The target was a lipid A 3-O-deacylase from Rhodobacterales, an enzyme that removes an acyl chain from lipid A. Its site was a largely hydrophobic face of β-strands, bordered by loops carrying several polar residues.

Target sequence: MQIKPLLAALFLMTSPAVAGDLAPDYAVLPLASHHYGDWGEEDGDDFNEFNPGLMFTWAERAYGLNYTFGAYRDSRSDTSLHLSAAKMWDIGPQAQAGIVGAYIHSFGDGYTGFAPSLQVSYKSVFLNAATGYDDGIYGVISTGIIIPLGR

The starting design was a three-helix minibinder of 74 residues: SEEELEARIREAEATADLVVDLLLATVDDLDEIEAAADGVEGFIEFKGPDISKVARRGLQQIVRRLREYLAAQQ

Modelled complex:
Amino acid sequence: MQIKPLLAALFLMTSPAVAGDLAPDYAVLPLASHHYGDWGEEDGDDFNEFNPGLMFTWAERAYGLNYTFGAYRDSRSDTSLHLSAAKMWDIGPQAQAGIVGAYIHSFGDGYTGFAPSLQVSYKSVFLNAATGYDDGIYGVISTGIIIPLGR
Amino acid sequence: SEEELEARIREAEATADLVVDLLLATVDDLDEIEAAADGVEGFIEFKGPDISKVARRGLQQIVRRLREYLAAQQ
């Protein structure tokens, strides 16, 4: 992962030229994931669990949903794009919980998919759990950092 | 191979340093920095030996750097 594109993206999205509803409210730094349950024919350590990236969230836009867009290093060590919509509820001081629906696109094998998930956050840390069922429970738990940009 | 693993670890730790540099350049609230360190450390502890060595080393570098920064501010 190269620092120059990340700094350029952060600079552009925090620029005074990006104002009003076009300005994102948060930057999101995905960091790590863990795959659990039965992921089919392969077991063990096929998955890359270090998933750094940069994404941006526009909170409470159309339909009262949070929209997130960005890119990260995925579980196959390729670059993926992430686009999601989420409904988040305040559950306490500096804490939120909600439901996320995400589209991902991998530049590695061209995979495009949708995954629903549950998310909680406290201050600058989030946990996300995408869980499915196909002859057994399986899923992905992810963590990362949320940075308020309007502060 | 061991050489490939060591190269991936070096890459993860270098990426971790970039993440910390970005975080510290953009966040000045020490409570939020502490929460980030606590959360990442908690994820490492939750996974224990099941986390890959590359991911553990990358995340540990983040925690170490954030803890050092927090200690320097007190």

All structures were predicted, and every effect on binding was computed from those models rather than measured. Each mutant was made from, and compared with, the best design so far, called the parent.

Changing alanine 35 to glutamine, in helix 2, reduced predicted binding. Ala35 had rested against target Lys123, whereas the mutant could not be placed reliably on the target. The longer side chain may have lacked room beside that loop, and alanine was kept.

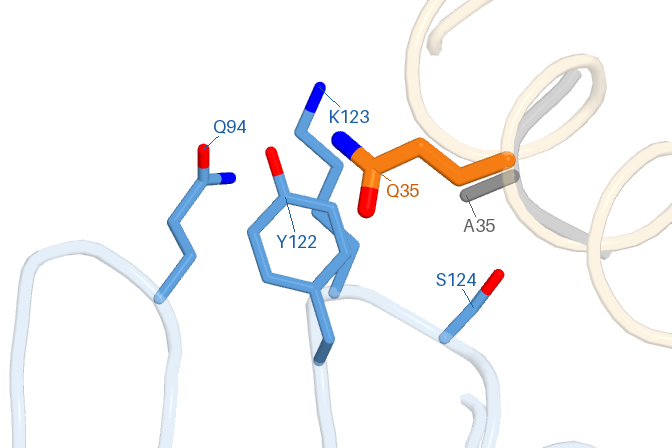
Alanine 35 to glutamine, overlaid on the parent's pose, with the old side chain gray, the new one orange and target Gln94, Tyr122, Lys123 and Ser124 blue. Here and below, any dashes link polar atoms that lie close in one sampled model; the description keeps to bonds found in a majority of the models.

Glycine 58 to leucine, in helix 3, ranked worse and was dropped. Gly58 had only grazed target Phe50, and leucine gave no dependable complex. The absence of a side chain perhaps let the helix lie close to the target.

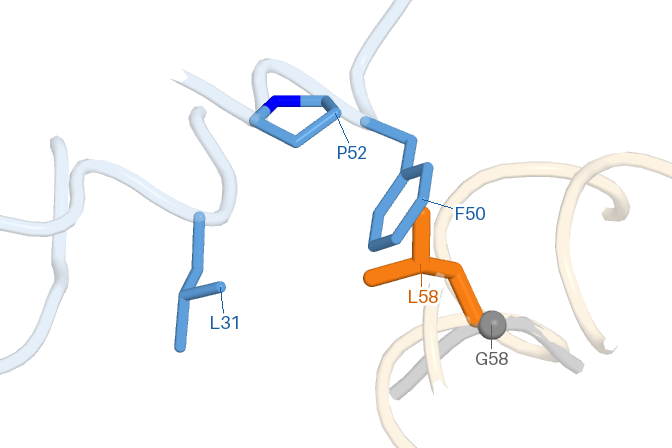
Glycine 58 to leucine, overlaid on the parent's pose, near target Leu31, Phe50 and Pro52.

Glycine 39 to isoleucine together with isoleucine 62 to lysine was disfavored by the calculation. Gly39, in helix 2, had lightly touched target Val125, while Ile62, in helix 3, lay against target Leu31. The mutant's position was uncertain. Either added bulk or a charge on a nonpolar surface could have been responsible, and neither change was kept.

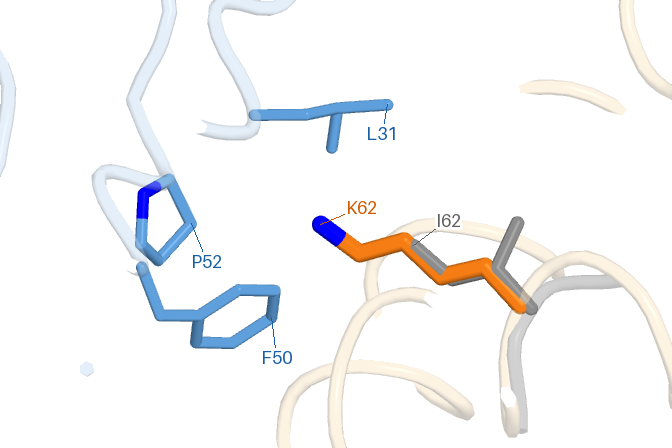
Isoleucine 62 to lysine, overlaid on the parent's pose, near target Leu31, Phe50 and Pro52.

With glutamate 11 to histidine and alanine 36 to glutamate, the modelled interaction got weaker. Glu11, in helix 1, had formed a salt bridge with target Arg73, and Ala36, in helix 2, had met target Ile145. No trustworthy arrangement emerged, so losing the ion pair could not be distinguished from putting a carboxylate beside a hydrophobic strand. The parent stayed.

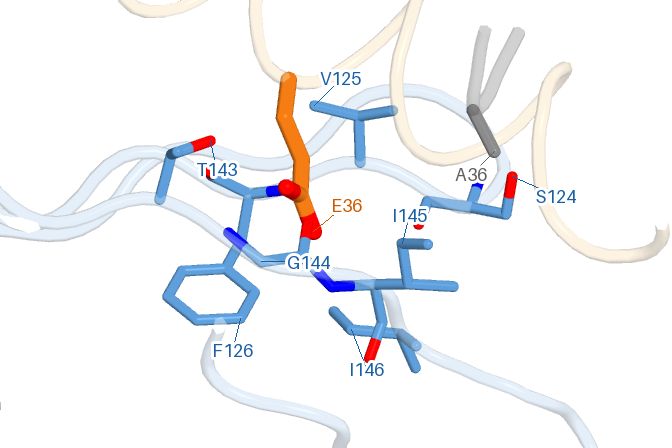
Alanine 36 to glutamate, overlaid on the parent's pose, near target Ser124, Val125 and Ile145.

Valine 19 to alanine plus leucine 23 to alanine was computed to be unfavorable and was set aside. From helix 1, Val19 had covered target Leu31, and Leu23 had reached target Ile145 and Ile147. Shortening both presumably removed useful hydrophobic surface, although the resulting complex was too uncertain to inspect.

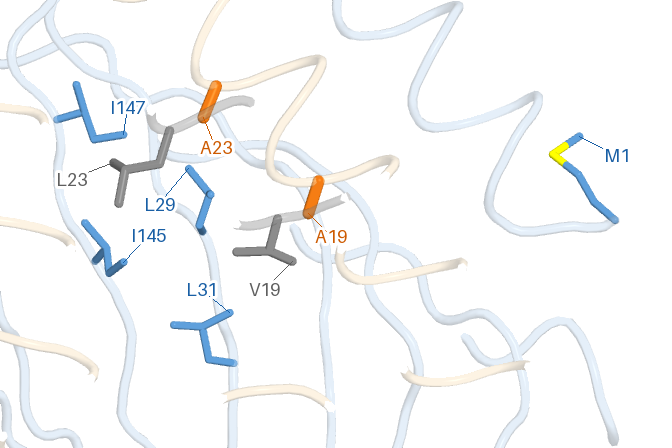
Valine 19 and leucine 23 to alanine, near target Leu29, Leu31, Ile145 and Ile147.

Phenylalanine 43 to threonine, in helix 2, ranked worse. The ring had lain across target Ala32, Ser33 and Thr143, and without it the binder found no well-defined position. Such small target side chains probably left a space that threonine could not fill, and Phe43 remained.

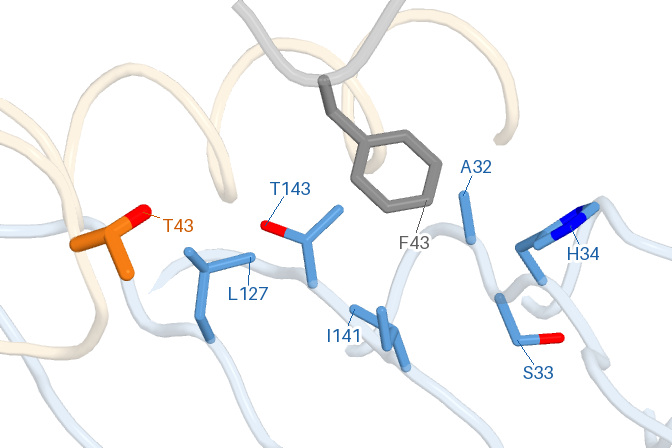
Phenylalanine 43 to threonine, overlaid on the parent's pose, near target Ala32, Ser33 and Thr143.

Threonine 26 to histidine, in helix 1, greatly improved predicted binding, and this mutant became the parent. Thr26 had merely brushed target Leu10 and Ile147, whereas histidine settled against Ile147, plausibly because its ring offered more reach and a broader face. Binder Val27 moved from target Ile147 to Pro148, and binder Glu32 gained a hydrogen bond to target Gln94 and contact with target Lys123. These gains apparently outweighed the loss of the binder's Glu11 salt bridge and of its Leu22 contact with target Leu7.

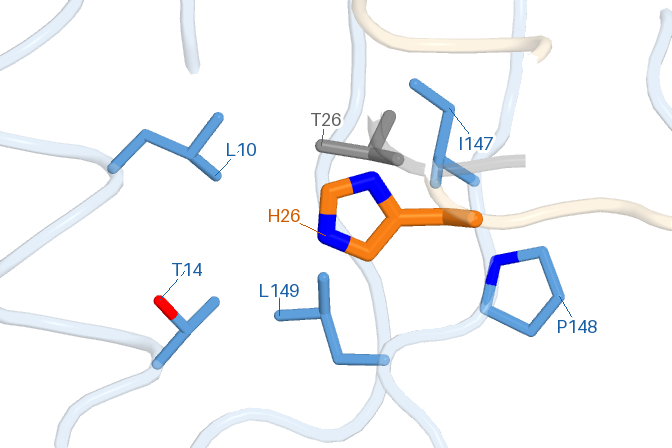
Threonine 26 to histidine, near target Leu10, Ile147 and Pro148.

Alanine 36 to tryptophan was strongly disfavored by the calculation and was discarded. In this parent, Ala36 skimmed target Ser124, Val125 and Ile145, but with tryptophan no convincing complex formed. Light contact apparently did not mean there was room for an indole ring.

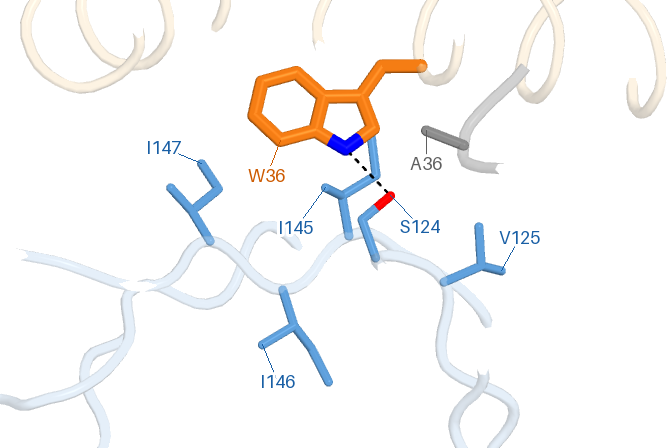
Alanine 36 to tryptophan, near target Ser124, Val125 and Ile145.

Histidine 26 to phenylalanine combined with phenylalanine 43 to aspartate ranked far worse, so the parent stood. The mutant, which could not be positioned with confidence, replaced both the ring on target Ile147 and the ring over target Ala32, Ser33 and Thr143. Aspartate was the likelier cause, given the threonine result and the cost of burying a charge, but neither change was tested alone.

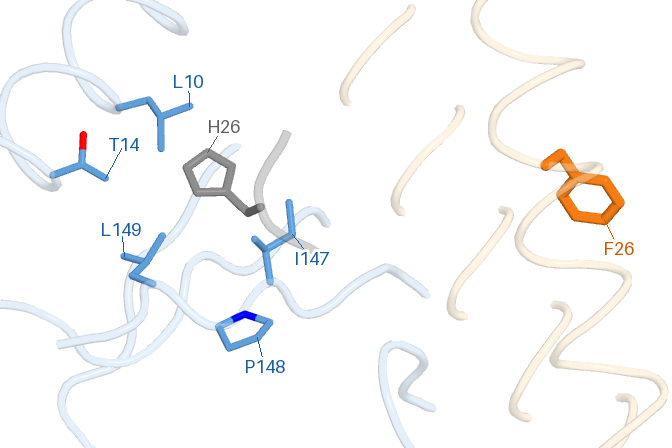
Histidine 26 to phenylalanine, overlaid on the parent's pose, near target Leu10, Ile147 and Pro148.

Glycine 58 to leucine, now made in the His26 parent, sharply reduced predicted binding. A glancing contact with target Phe50 again gave way to an unreliable model. Agreement between the two backgrounds supported the inference that space was tight, and glycine was retained.

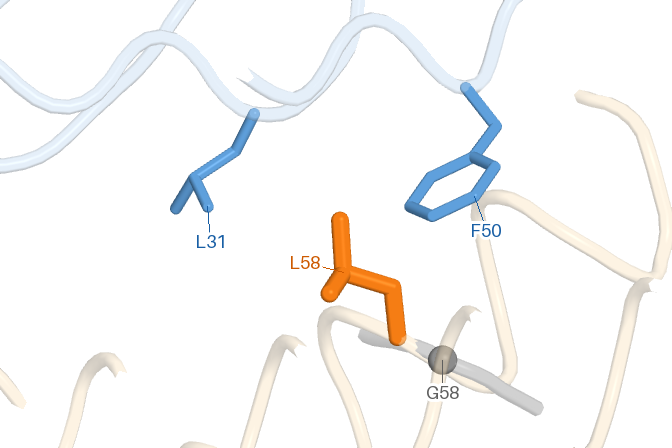
Glycine 58 to leucine, near target Leu31 and Phe50.

Leucine 59 to tyrosine, in helix 3, was computed to be highly unfavorable and was not kept. Leu59 had fitted against target Ala32 and Phe50, while the mutant had no clear binding mode. A longer, rigid ring tipped with a hydroxyl may have suited this nonpolar spot poorly.

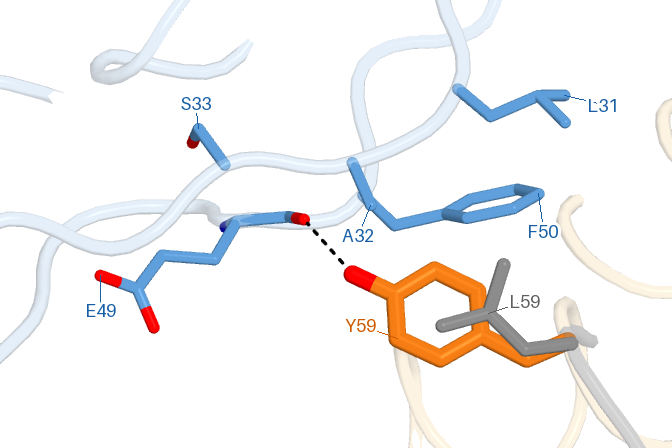
Leucine 59 to tyrosine, near target Leu31, Ala32 and Phe50.

Leucine 18 to asparagine, in helix 1, made the modelled interaction much weaker. Leucine had touched target Ile3 and Leu7, but asparagine held only Ile3, and binder Ala35 also lost contact with target Tyr122. A polar amide was probably a poor partner for the target's hydrophobic N-terminal segment, and leucine stayed.

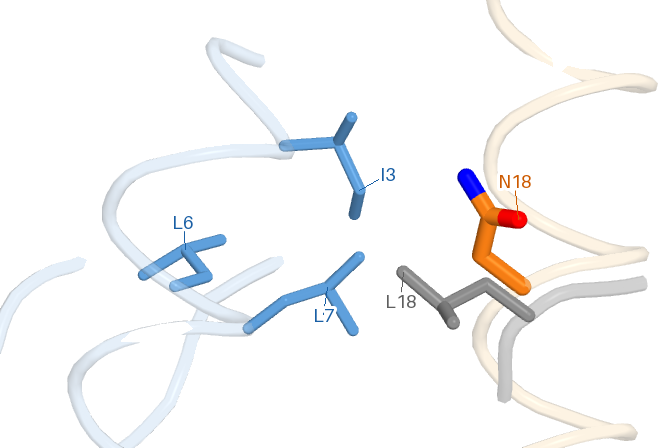
Leucine 18 to asparagine, near target Ile3, Leu6 and Leu7.

Glutamate 11 to asparagine with valine 40 to leucine ranked better, and both changes were carried forward. Glu11 had by now been hydrogen-bonded to the backbone of target Met1, whereas asparagine made no consistent contact. In helix 2, Val40 had scarcely reached target Leu31, but the longer leucine engaged both Leu31 and Ile145.

Binder Phe43 also gained target Leu127 and Ile141, and binder Thr15 regained target Phe50. In exchange, target His34 lost its contact with binder Phe46 and its hydrogen bond with binder Lys47, and binder Leu59 left target Phe50. Fuller hydrophobic packing was a plausible explanation, though the two changes were not separated.

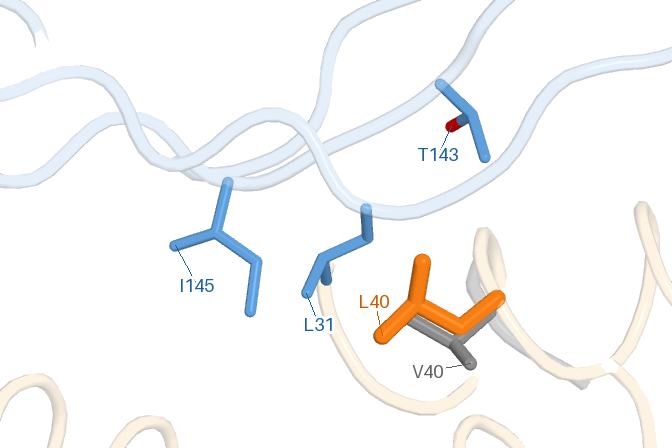
Valine 40 to leucine, near target Leu31, Thr143 and Ile145.

Lysine 47 to methionine, in helix 2, was favored by the calculation and gave the new parent. Lysine had still leaned on target His34, though without its earlier hydrogen bond. Methionine kept that contact and added target Ile141, while binder Ile51 came against target Glu49. A flexible, uncharged chain seemed better suited to this partly hydrophobic patch.

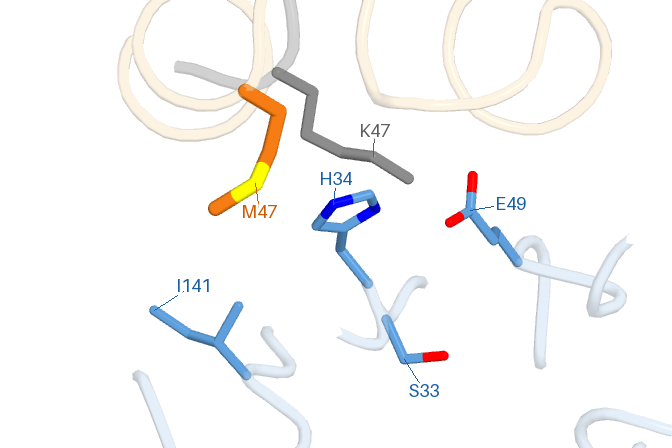
Lysine 47 to methionine, near target His34, Glu49 and Ile141.

Alanine 35 to leucine greatly reduced predicted binding and was dropped. Both side chains touched target Tyr122 and Lys123, so the local contacts did not explain the result. Elsewhere, binder Glu32 traded its hydrogen bonds with target Gln94 and Ser124 for a backbone hydrogen bond to Ser124, and binder Phe43 lost target Ile141. The extra bulk may have nudged helix 2 out of place.

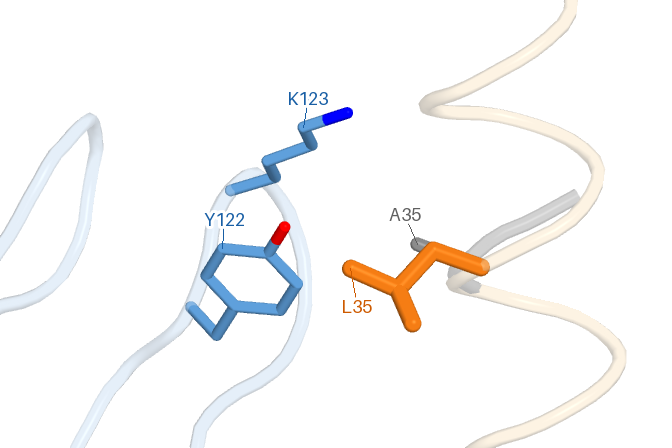
Alanine 35 to leucine, with the parent overlaid on the mutant's pose, near target Tyr122 and Lys123.

Alanine 35 to glutamate with alanine 55 to serine ranked far worse, leaving the parent in place. Glu35 kept target Lys123 but lost Tyr122. In helix 3, Ser55 stayed against target Glu49 and hydrogen-bonded to its backbone, but lost target Phe50. Binder Val27 replaced His26 on target Ile147, and binder Glu32 parted from target Gln94 and Lys123. The new hydrogen bond apparently did not repay these losses, which could not be assigned to either change alone.

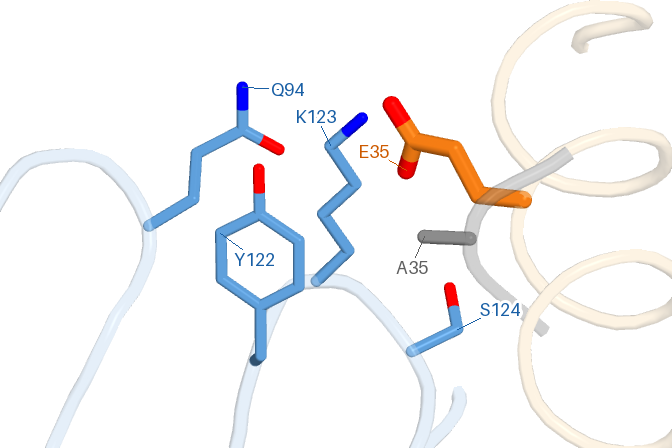
Alanine 35 to glutamate, near target Gln94, Tyr122, Lys123 and Ser124.

The best design overall carried glutamate 11 to asparagine, threonine 26 to histidine, valine 40 to leucine and lysine 47 to methionine. It ranked far better than the start, and its interface was predicted with confidence.

Its sequence: SEEELEARIRNAEATADLVVDLLLAHVDDLDEIEAAADGLEGFIEFMGPDISKVARRGLQQIVRRLREYLAAQQ

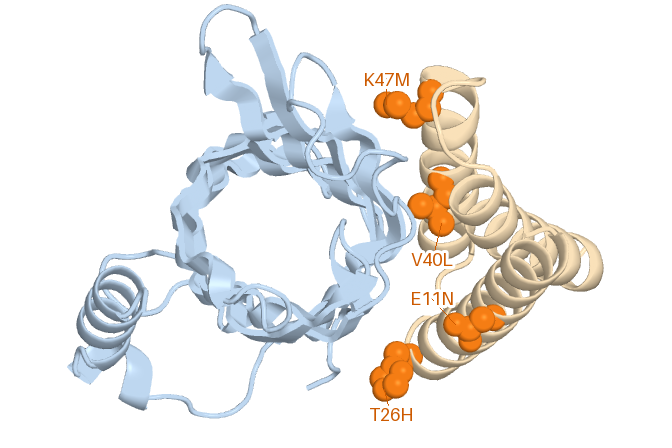
The whole final complex, with the target pale blue, the binder pale orange and the side chains that differ from the start as orange spheres.

For this target, the predictions favored broad hydrophobic coverage of the strands. Binder Phe43 supplied a large ring over target Ala32, Ser33 and Thr143, while aliphatic chains at binder positions 19, 40, 59 and 62 surrounded target Leu31. The clearest individual gains came from His26, which joined binder Leu23 on target Ile147, and from Met47, which spanned target His34 and Ile141. Hydrogen bonds lay at the margins, linking binder Glu32 to target Gln94 and Ser124, and the binder's backbone at Asp50 and Ser52 to target His34 and Glu49.

The calculations also favored small residues where the helices seemed to approach closely, namely alanine at binder positions 35 and 36 and glycine at 58. They disfavored enlarging these, putting tyrosine at 59, or replacing binder Leu18 or Phe43 with a small polar residue. Every mutant that put a charge on a nonpolar contact position also ranked worse, although each carried a second change.